Stepwise mutation of a nanobody against a cupin domain-containing protein

The target is a cupin domain-containing protein from Enterobacterales.

Target sequence: MIKAFSKEIAKALVDPLVGIGIAELAKGKALNSFGTRIAAGKKVGCHAHFHGEEWYIILAGRGRMYLGDVENQKLVNFRNHNVKQGDIFCIPPGTAHQLQAESQLDLIFLCPNSHLETDRILFPDMC

Starting nanobody, numbered sequentially rather than by an antibody scheme: QVQLVETGGGLVQPGGSLKLSCAASGSISRFGSMGWYRQAPGKQRELVATMGLFFGTGSEDSVKGRFTISRDNAKNTVYLQMNSLKPEDTAVYYCNARKTGDSNKEYWGQGTQVTVSS

Predicted structure:
């Protein structure tokens, strides 16, 4: 099934306090795709996954991706990167990540279904 | 059909604390957000705190620093820890859940009364 990001994200419920909308896009057995719109200045909670990869494709806007590697239940090797329209990147298992929007940020992420359920471990904010 | 059940309401003195619980009949990971609303007599229902199940939490300015929302995915439960309670916090508190990408898939609990009075 073909999904249009702009149509699906316009339907997404956005919690006014969190400032993030999610739309389900194309779904497969191994991977599912989601559209995301993050209001300027808002951020995703810091988290990590321990099975499978999570891919990000930035469609519009700009932001900063904060990263830390999980070792012994702690975050180490802190780093961050500017992200902007056209960027694509992969978060491996064991790397905690936190995305902050500088402008309104539109993106697609792809992940196994477990990343939205049982394989999603929270960590303290990096930003 | 998803059911939401609130518990933990009651009568408390000013400055006291209560912890509200909202148990869902199914996995809460299927919702894009869950949150707490409240309605005092004669007033409109107002948002208190929300939790985006994938993306973080938020709370209204009037309760910021006093109320904390959290979750336990294993128990399919969302909590509202209310500290430093004031008489103006007196209201019926409702749990709300919304499915991702579908605004007509909104679920409400029955409400639990919180009364802050000396």
């Amino acid at each position: 099934m073909i999904k249009a990001f702009s149509k699906e994200i316009a339907k997404a419920l956005v919690d006014p306090l969190v400032g993030i909308g999610i739309a389900e896009l194309a779904k497969g057995k191994a991977l599912n795709s989601f559209g995301t719109r993050i209001a300027a200045g808002k951020k995703v909670g810091c988290h990590a996954h321990f099975h499978g990869e999570e891919w990000y494709i930035i469609l519009a806007g700009r932001g900063r991706m904060y990263l830390g590697d999980v070792e012994n239940q702690k975050l180490v090797n802190f780093r961050n990167h500017n992200v902007k329209q056209g960027d694509i990147f992969c978060i491996p298992p064991g790397t905690a990540h936190q995305l902050q929007a500088e402008s309104q940020l539109d993106l697609i992420f792809l992940c196994p279904n477990s990343h939205l359920e049982t394989d999603r471990i929270l960590f303290p904010d990096m930003c | 059909q998803v059911q939401l059940v609130e518990t933990g309401g009651g009568l408390v003195q000013p400055g006291g604390s209560l912890k509200l619980s909202c148990a869902a009949s199914g996995s809460i990971s299927r919702f894009g957000s869950m949150g707490w609303y409240r309605q005092a007599p004669g007033k409109q229902r107002e948002l208190v705190a929300t939790m985006g199940l994938f993306f973080g939490t938020g709370s209204e300015d009037s309760v910021k620093g006093r109320f904390t929302i959290s979750r336990d995915n294993a128990k399919n439960t969302v909590y509202l820890q209310m500290n430093s309670l004031k008489p103006e916090d007196t209201a019926v508190y409702y749990c709300n859940a919304r499915k991702t990408g579908d605004s007509n898939k909104e679920y409400w609990g029955q409400g639990t009364q919180v009364t802050v009075s000396s």

None of these nanobodies has been made or assayed, and every structure and effect on binding is a computed prediction.

The first step applies F54W to CDR2 of the starting nanobody, the initial baseline. This design has no reliable placement on the target, so F54 has no assignable partners. Predicted binding is essentially unchanged. The variant with the larger ring cannot be placed either, and the mutation is dropped.

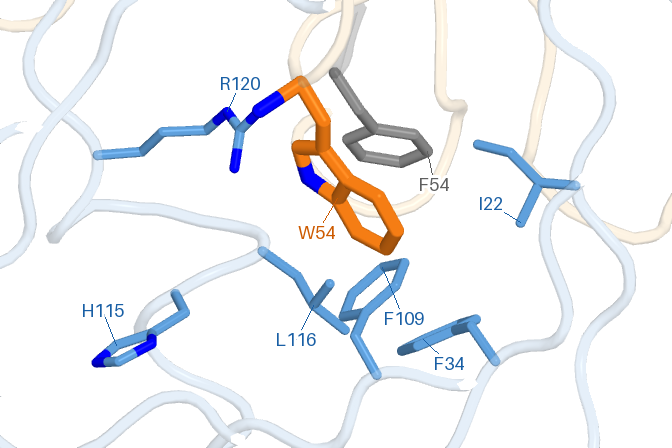
F54W, with the old side chain in gray, the new one in orange, and target residues including I22, F34 and F109 in blue. These views use one predicted model apiece and draw its polar contacts as dashes; the discussion ignores those that don't recur across predictions.

The second step, S33K+G56L, replaces small residues in CDR1 and CDR2 whose contacts are likewise unknown. Predicted binding is weaker, and the baseline stands. The added charge and bulk yield no dependable binding mode, so there are no contacts to explain the loss.

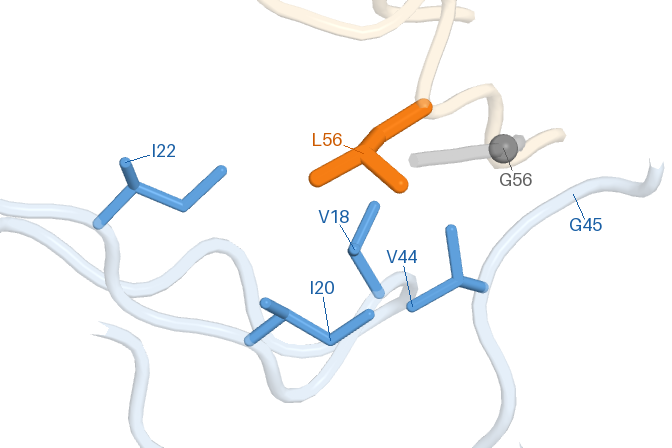
G56L, shown with target V18, I20, I22, V44 and G45.

Next, G58N+S103T alters CDR2 and CDR3, again at positions without known partners. Predicted affinity stays about the same. These modest polar substitutions leave the nanobody's placement uncertain, and neither is retained.

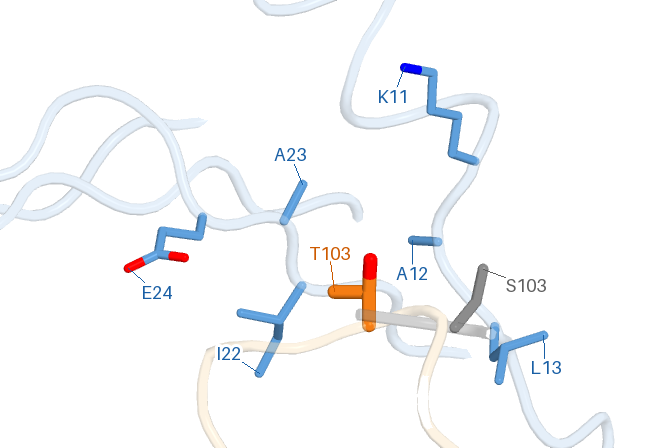
S103T, with the old binder overlaid on the new pose, near target A12, L13, I22 and A23.

G56T+D102L puts a branched residue in place of a CDR2 glycine and removes a CDR3 charge, with no original contacts to consult. The pair is predicted to weaken binding and is discarded. The pose remains unresolved. Both pairs that replace G56 have lost ground, which could reflect a need for glycine's flexibility, although neither isolates it.

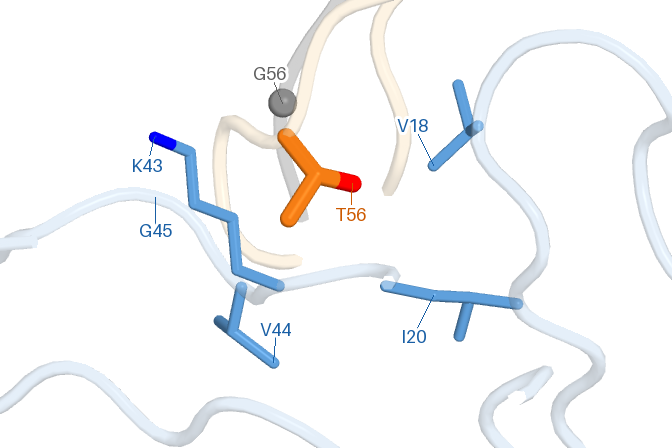
G56T, shown with target V18, I20, K43, V44 and G45.

In the fifth step, T50V+G58S removes one CDR2 hydroxyl and introduces another, at sites whose partners are still undefined. Predicted affinity decreases, so the starting design remains the baseline. With no trustworthy complex for the variant, the cause stays open.

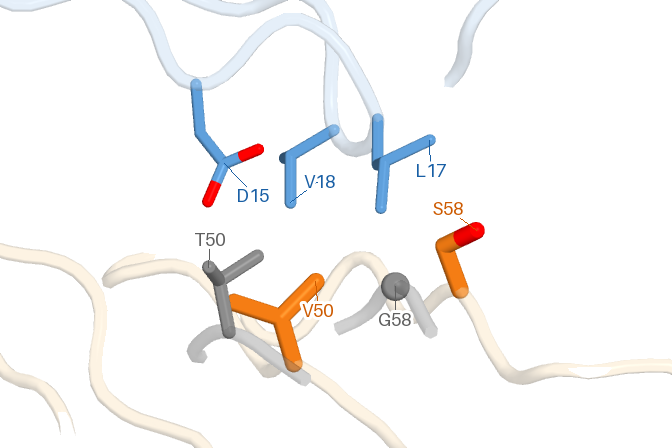
T50V+G58S, shown with target D15, L17 and V18.

G32L+F55W enlarges one residue in CDR1 and one in CDR2, neither with assignable contacts. Predicted binding is much stronger, and this variant becomes the baseline. A credible pose now emerges, in which W55 lies against target D15, V18, I20 and I22, while L32 only grazes target I22. The broad indole plausibly anchors CDR2 on this largely aliphatic patch, but leucine may also shape CDR1, and the gain belongs to the pair.

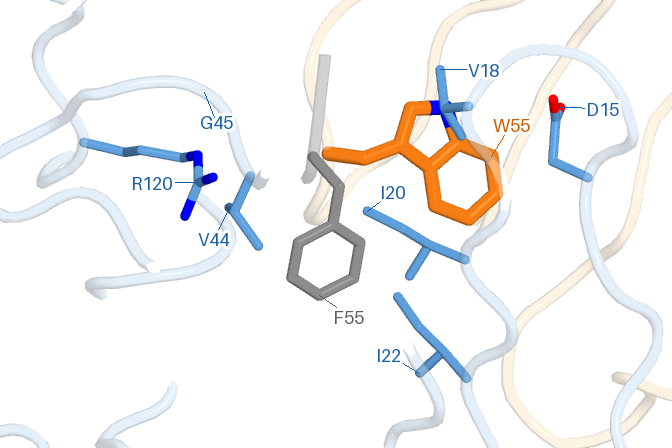
F55W among target residues including D15, V18, I20 and I22.

On this baseline, L53R+R98I changes L53 in CDR2, which rests on target L116, and R98 in CDR3, which rests on target L13. Predicted affinity hardly moves, and the pair is not adopted. R53 still meets target L116 and hydrogen bonds to its backbone, while its own backbone bonds to target R120. I98 keeps the contact with target L13, and binder L32 and F54 gain packing on target I22 and F34, respectively. Arginine's aliphatic stem may do much the same job as a hydrophobic side chain, or the mutations may offset each other.

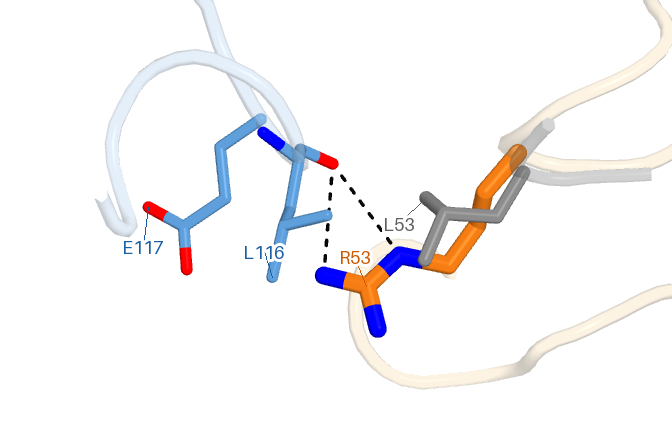
L53R beside target L116 and E117.

The eighth step is T50N+F54Y. T50 hydrogen bonds to target D15 and sits against D15 and L17, while F54 contacts target I22, V44 and F109. Predicted affinity decreases sharply, and the baseline is kept. The variant no longer has a well-defined pose. Asparagine may fail to reproduce threonine's combination of hydroxyl and methyl group, or the tyrosine hydroxyl may be costly to bury among nonpolar residues; the step cannot separate the two.

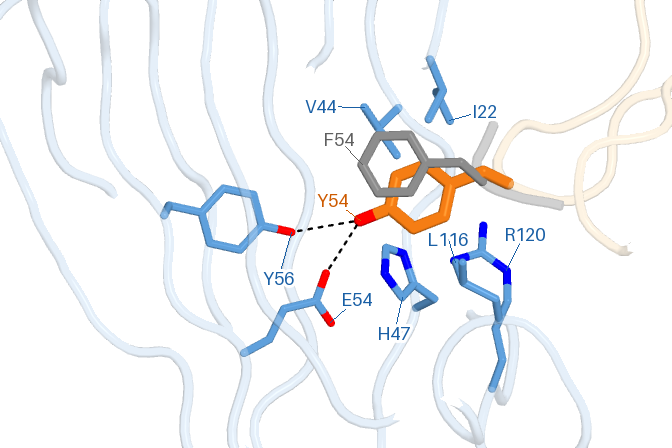
F54Y with surrounding target residues, including I22, V44, H47 and Y56.

W55F+G101P alters the tryptophan covering target D15, V18, I20 and I22, along with a CDR3 glycine whose backbone hydrogen bonds to target E24. Predicted binding is much weaker, and both mutations are rejected. F55 reaches the same residues as tryptophan, whereas P101 loses the hydrogen bond and only brushes target I22 and E24. A new salt bridge from binder R30 to target E117 does not compensate. Proline's rigidity and missing amide hydrogen offer a likely explanation, though the smaller ring at position 55 may contribute.

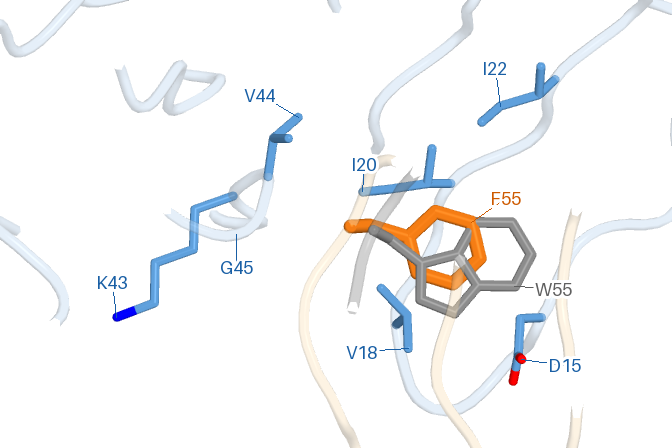
W55F among target residues including D15, V18, I20 and I22.

L53I+G58Q changes the leucine lying on target L116 and a glycine in marginal contact with target L17 and V18. Predicted binding is about as strong as before, leaving the baseline in place. I53 stays on target L116 and bonds through its backbone to target R120. Q58 meets target V18 and hydrogen bonds to the backbone of target K43, and binder L32 settles against target I22. These extra contacts bring no evident benefit, perhaps because ordering a flexible glutamine carries its own cost.

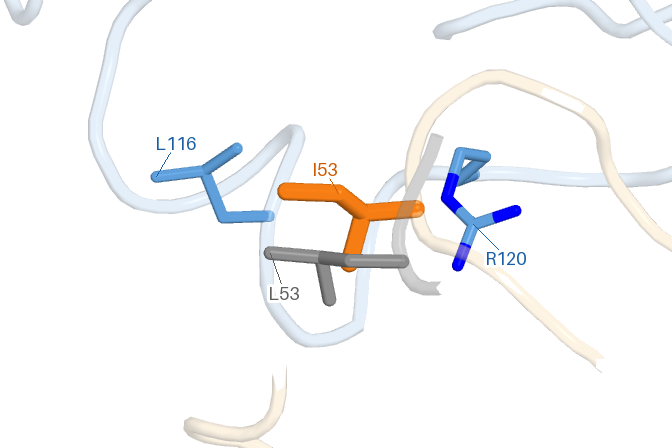
L53I beside target L116 and R120.

The eleventh step, G58A+R98I, revisits the glycine at the edge of target L17 and V18 and the arginine on target L13. The pair is predicted to strengthen binding and is carried forward. Local contacts scarcely differ: A58 remains peripheral, and I98 lies on target L13. Elsewhere, binder F54 gains target F34, while binder R30 approaches the similarly charged target K27. Isoleucine may suit a leucine partner, and alanine may steady the backbone. Since R98I gave no gain alongside L53R, and neither mutation is tested alone, the credit cannot be divided.

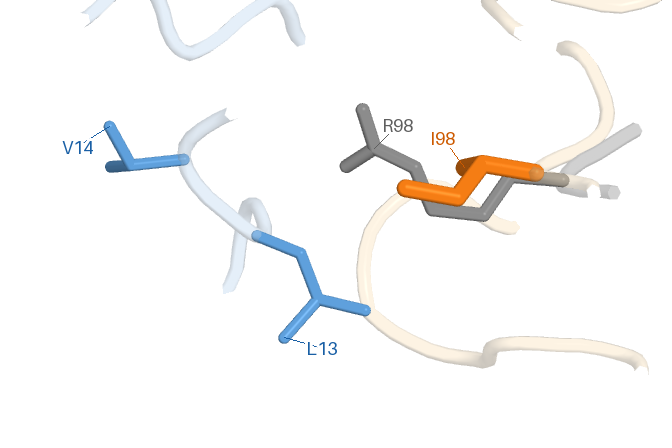
R98I beside target L13 and V14.

F54A+N104P follows. In the current baseline, F54 touches target I22, F34, F109 and L116 and bonds through its backbone to target R120, while N104 in CDR3 lies against target K11. Predicted affinity decreases greatly, and the pair is set aside. A54 trades those partners for target I20 and a main-chain hydrogen bond with target G45. P104 contacts target K11 and L13, but binder E106 loses its contact with L13. Removing the ring probably leaves a hydrophobic pocket unfilled, although proline could also distort CDR3.

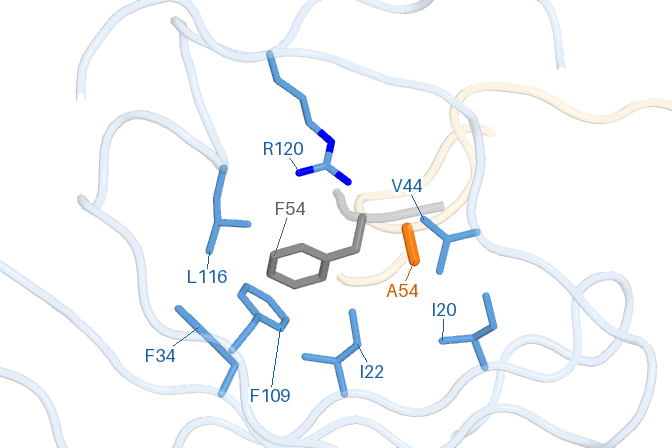
F54A among target residues including I20, I22, F34 and F109.

S103F, a single mutation, replaces a CDR3 serine that lightly touches target A12, L13, I22 and A23. There is no appreciable change in predicted binding, and serine stays. F103 spreads over target I22, A23, E24 and F34, so the contacts alone do not explain the result. Covering the charged E24 might offset the added nonpolar packing.

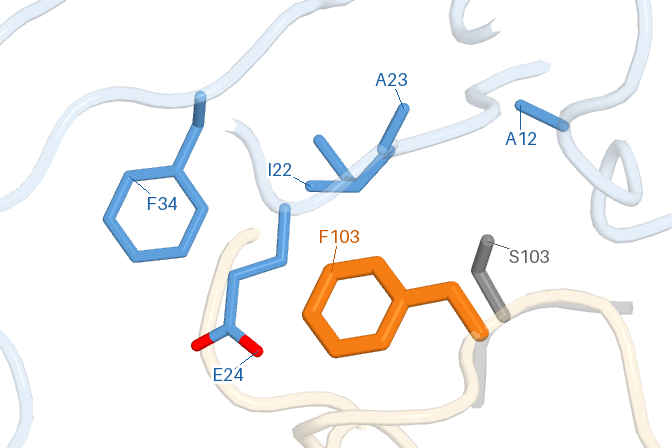
S103F, shown with target A12, I22, A23, E24 and F34.

The fourteenth step applies L53I alone, where leucine contacts target L116 and its backbone bonds to target R120. Predicted affinity increases, and the variant becomes the baseline. I53 preserves both interactions and also reaches target I22 and F34. Its neighbor F54 shifts from target F34 and L116 toward T36, V44 and Y56, and binder R30 is no longer close to target K27. The β-branched side chain appears to let the two CDR2 residues share the hydrophobic surface more effectively. The same mutation was neutral alongside G58Q on an earlier baseline, so its value seems to depend on context.

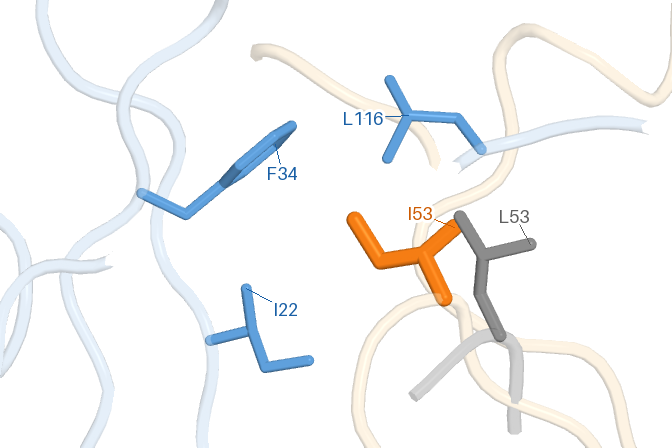
L53I, shown with target I22, F34 and L116.

F54M+K105W changes the ring now surrounded by target I20, T36, I38, V44, Y56 and F109, together with a CDR3 lysine that just reaches target L13. Predicted binding is comparable, and the baseline is unchanged. M54 contacts target I22, V44 and F109, and its backbone bonds with target G45 in place of R120. W105 is as peripheral as the lysine. A flexible hydrophobic chain thus seems able to stand in for the ring, unless tryptophan masks a loss.

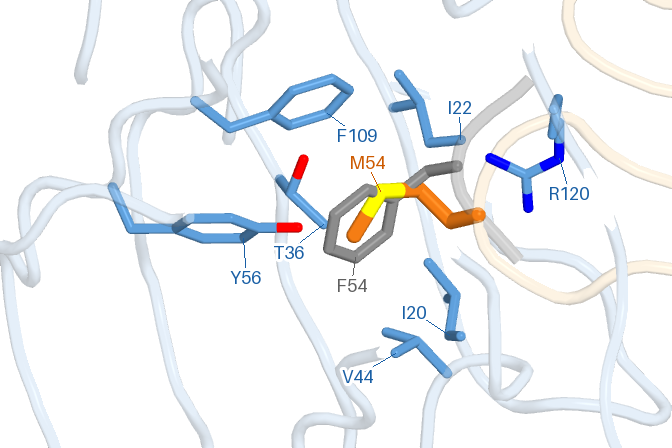
F54M among target residues including I22, V44, Y56 and F109.

W55N replaces the tryptophan that lies across target D15, V18 and I20 and shares a main-chain hydrogen bond with target G45. The mutation is predicted to weaken binding substantially and is not kept. N55 retains only target V18. Binder F54 takes over the bond to G45 and binder A58 gains target L17, but binder L32 and I53 both lose target F34, and I53 also loses target L116. This isolated change suggests that the large ring both covers its own patch and holds nearby residues in position, as a small polar amide cannot.

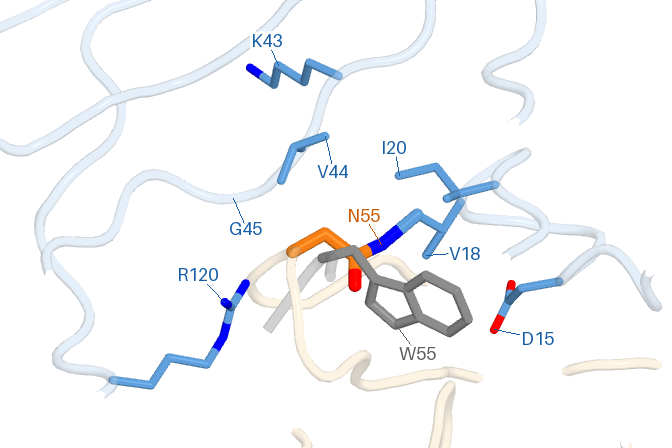
W55N among target residues including D15, V18, I20 and G45.

The best design overall is the baseline from the fourteenth step, carrying G32L+L53I+F55W+G58A+R98I. Its predicted binding is much stronger than that of the starting nanobody, and its interface is modelled with moderate confidence.

Final sequence: QVQLVETGGGLVQPGGSLKLSCAASGSISRFLSMGWYRQAPGKQRELVATMGIFWGTASEDSVKGRFTISRDNAKNTVYLQMNSLKPEDTAVYYCNAIKTGDSNKEYWGQGTQVTVSS

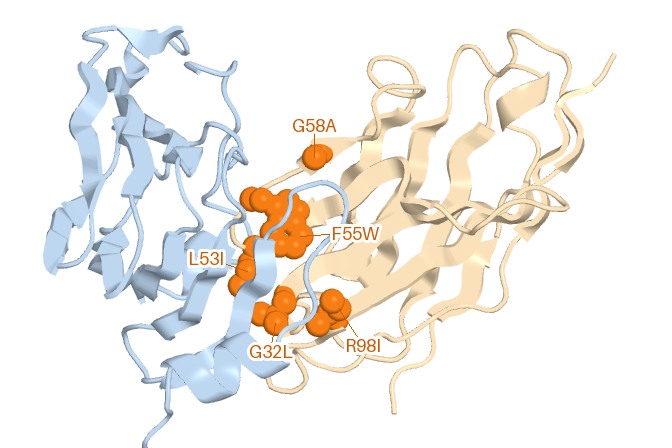
The final complex, with the target in pale blue, the binder in pale orange and side chains that differ from the start as orange spheres.

Against this target, the predictions favor a mainly hydrophobic interface centered on CDR2. They favor tryptophan at binder position 55, over target D15, V18 and I20; a sizeable nonpolar residue at 54, phenylalanine or possibly methionine, near target V44 and F109; and isoleucine at 53, against target I22, F34 and L116, with binder L32 alongside. The loop's backbone hydrogen bonds to target G45 and R120, and binder T50 supplies a small hydroxyl-bearing partner for target D15. In CDR3, I98, S103 and E106 gather around target L13, and N104 meets target K11. The framework adds L47 and E60 against target L17, and R71 bonded to the backbone of target L116 and E117.

The predictions most clearly disfavor a small polar residue at binder position 55. With less certainty, because the evidence comes from paired mutations, they also disfavor alanine or tyrosine at 54, replacement of T50 or G56, and proline at 101 or 104. Extra bulk at 58, 103 or 105 brings no predicted gain in the variants tried, so a close fit in the central hydrophobic patch appears to matter more than added contacts around it.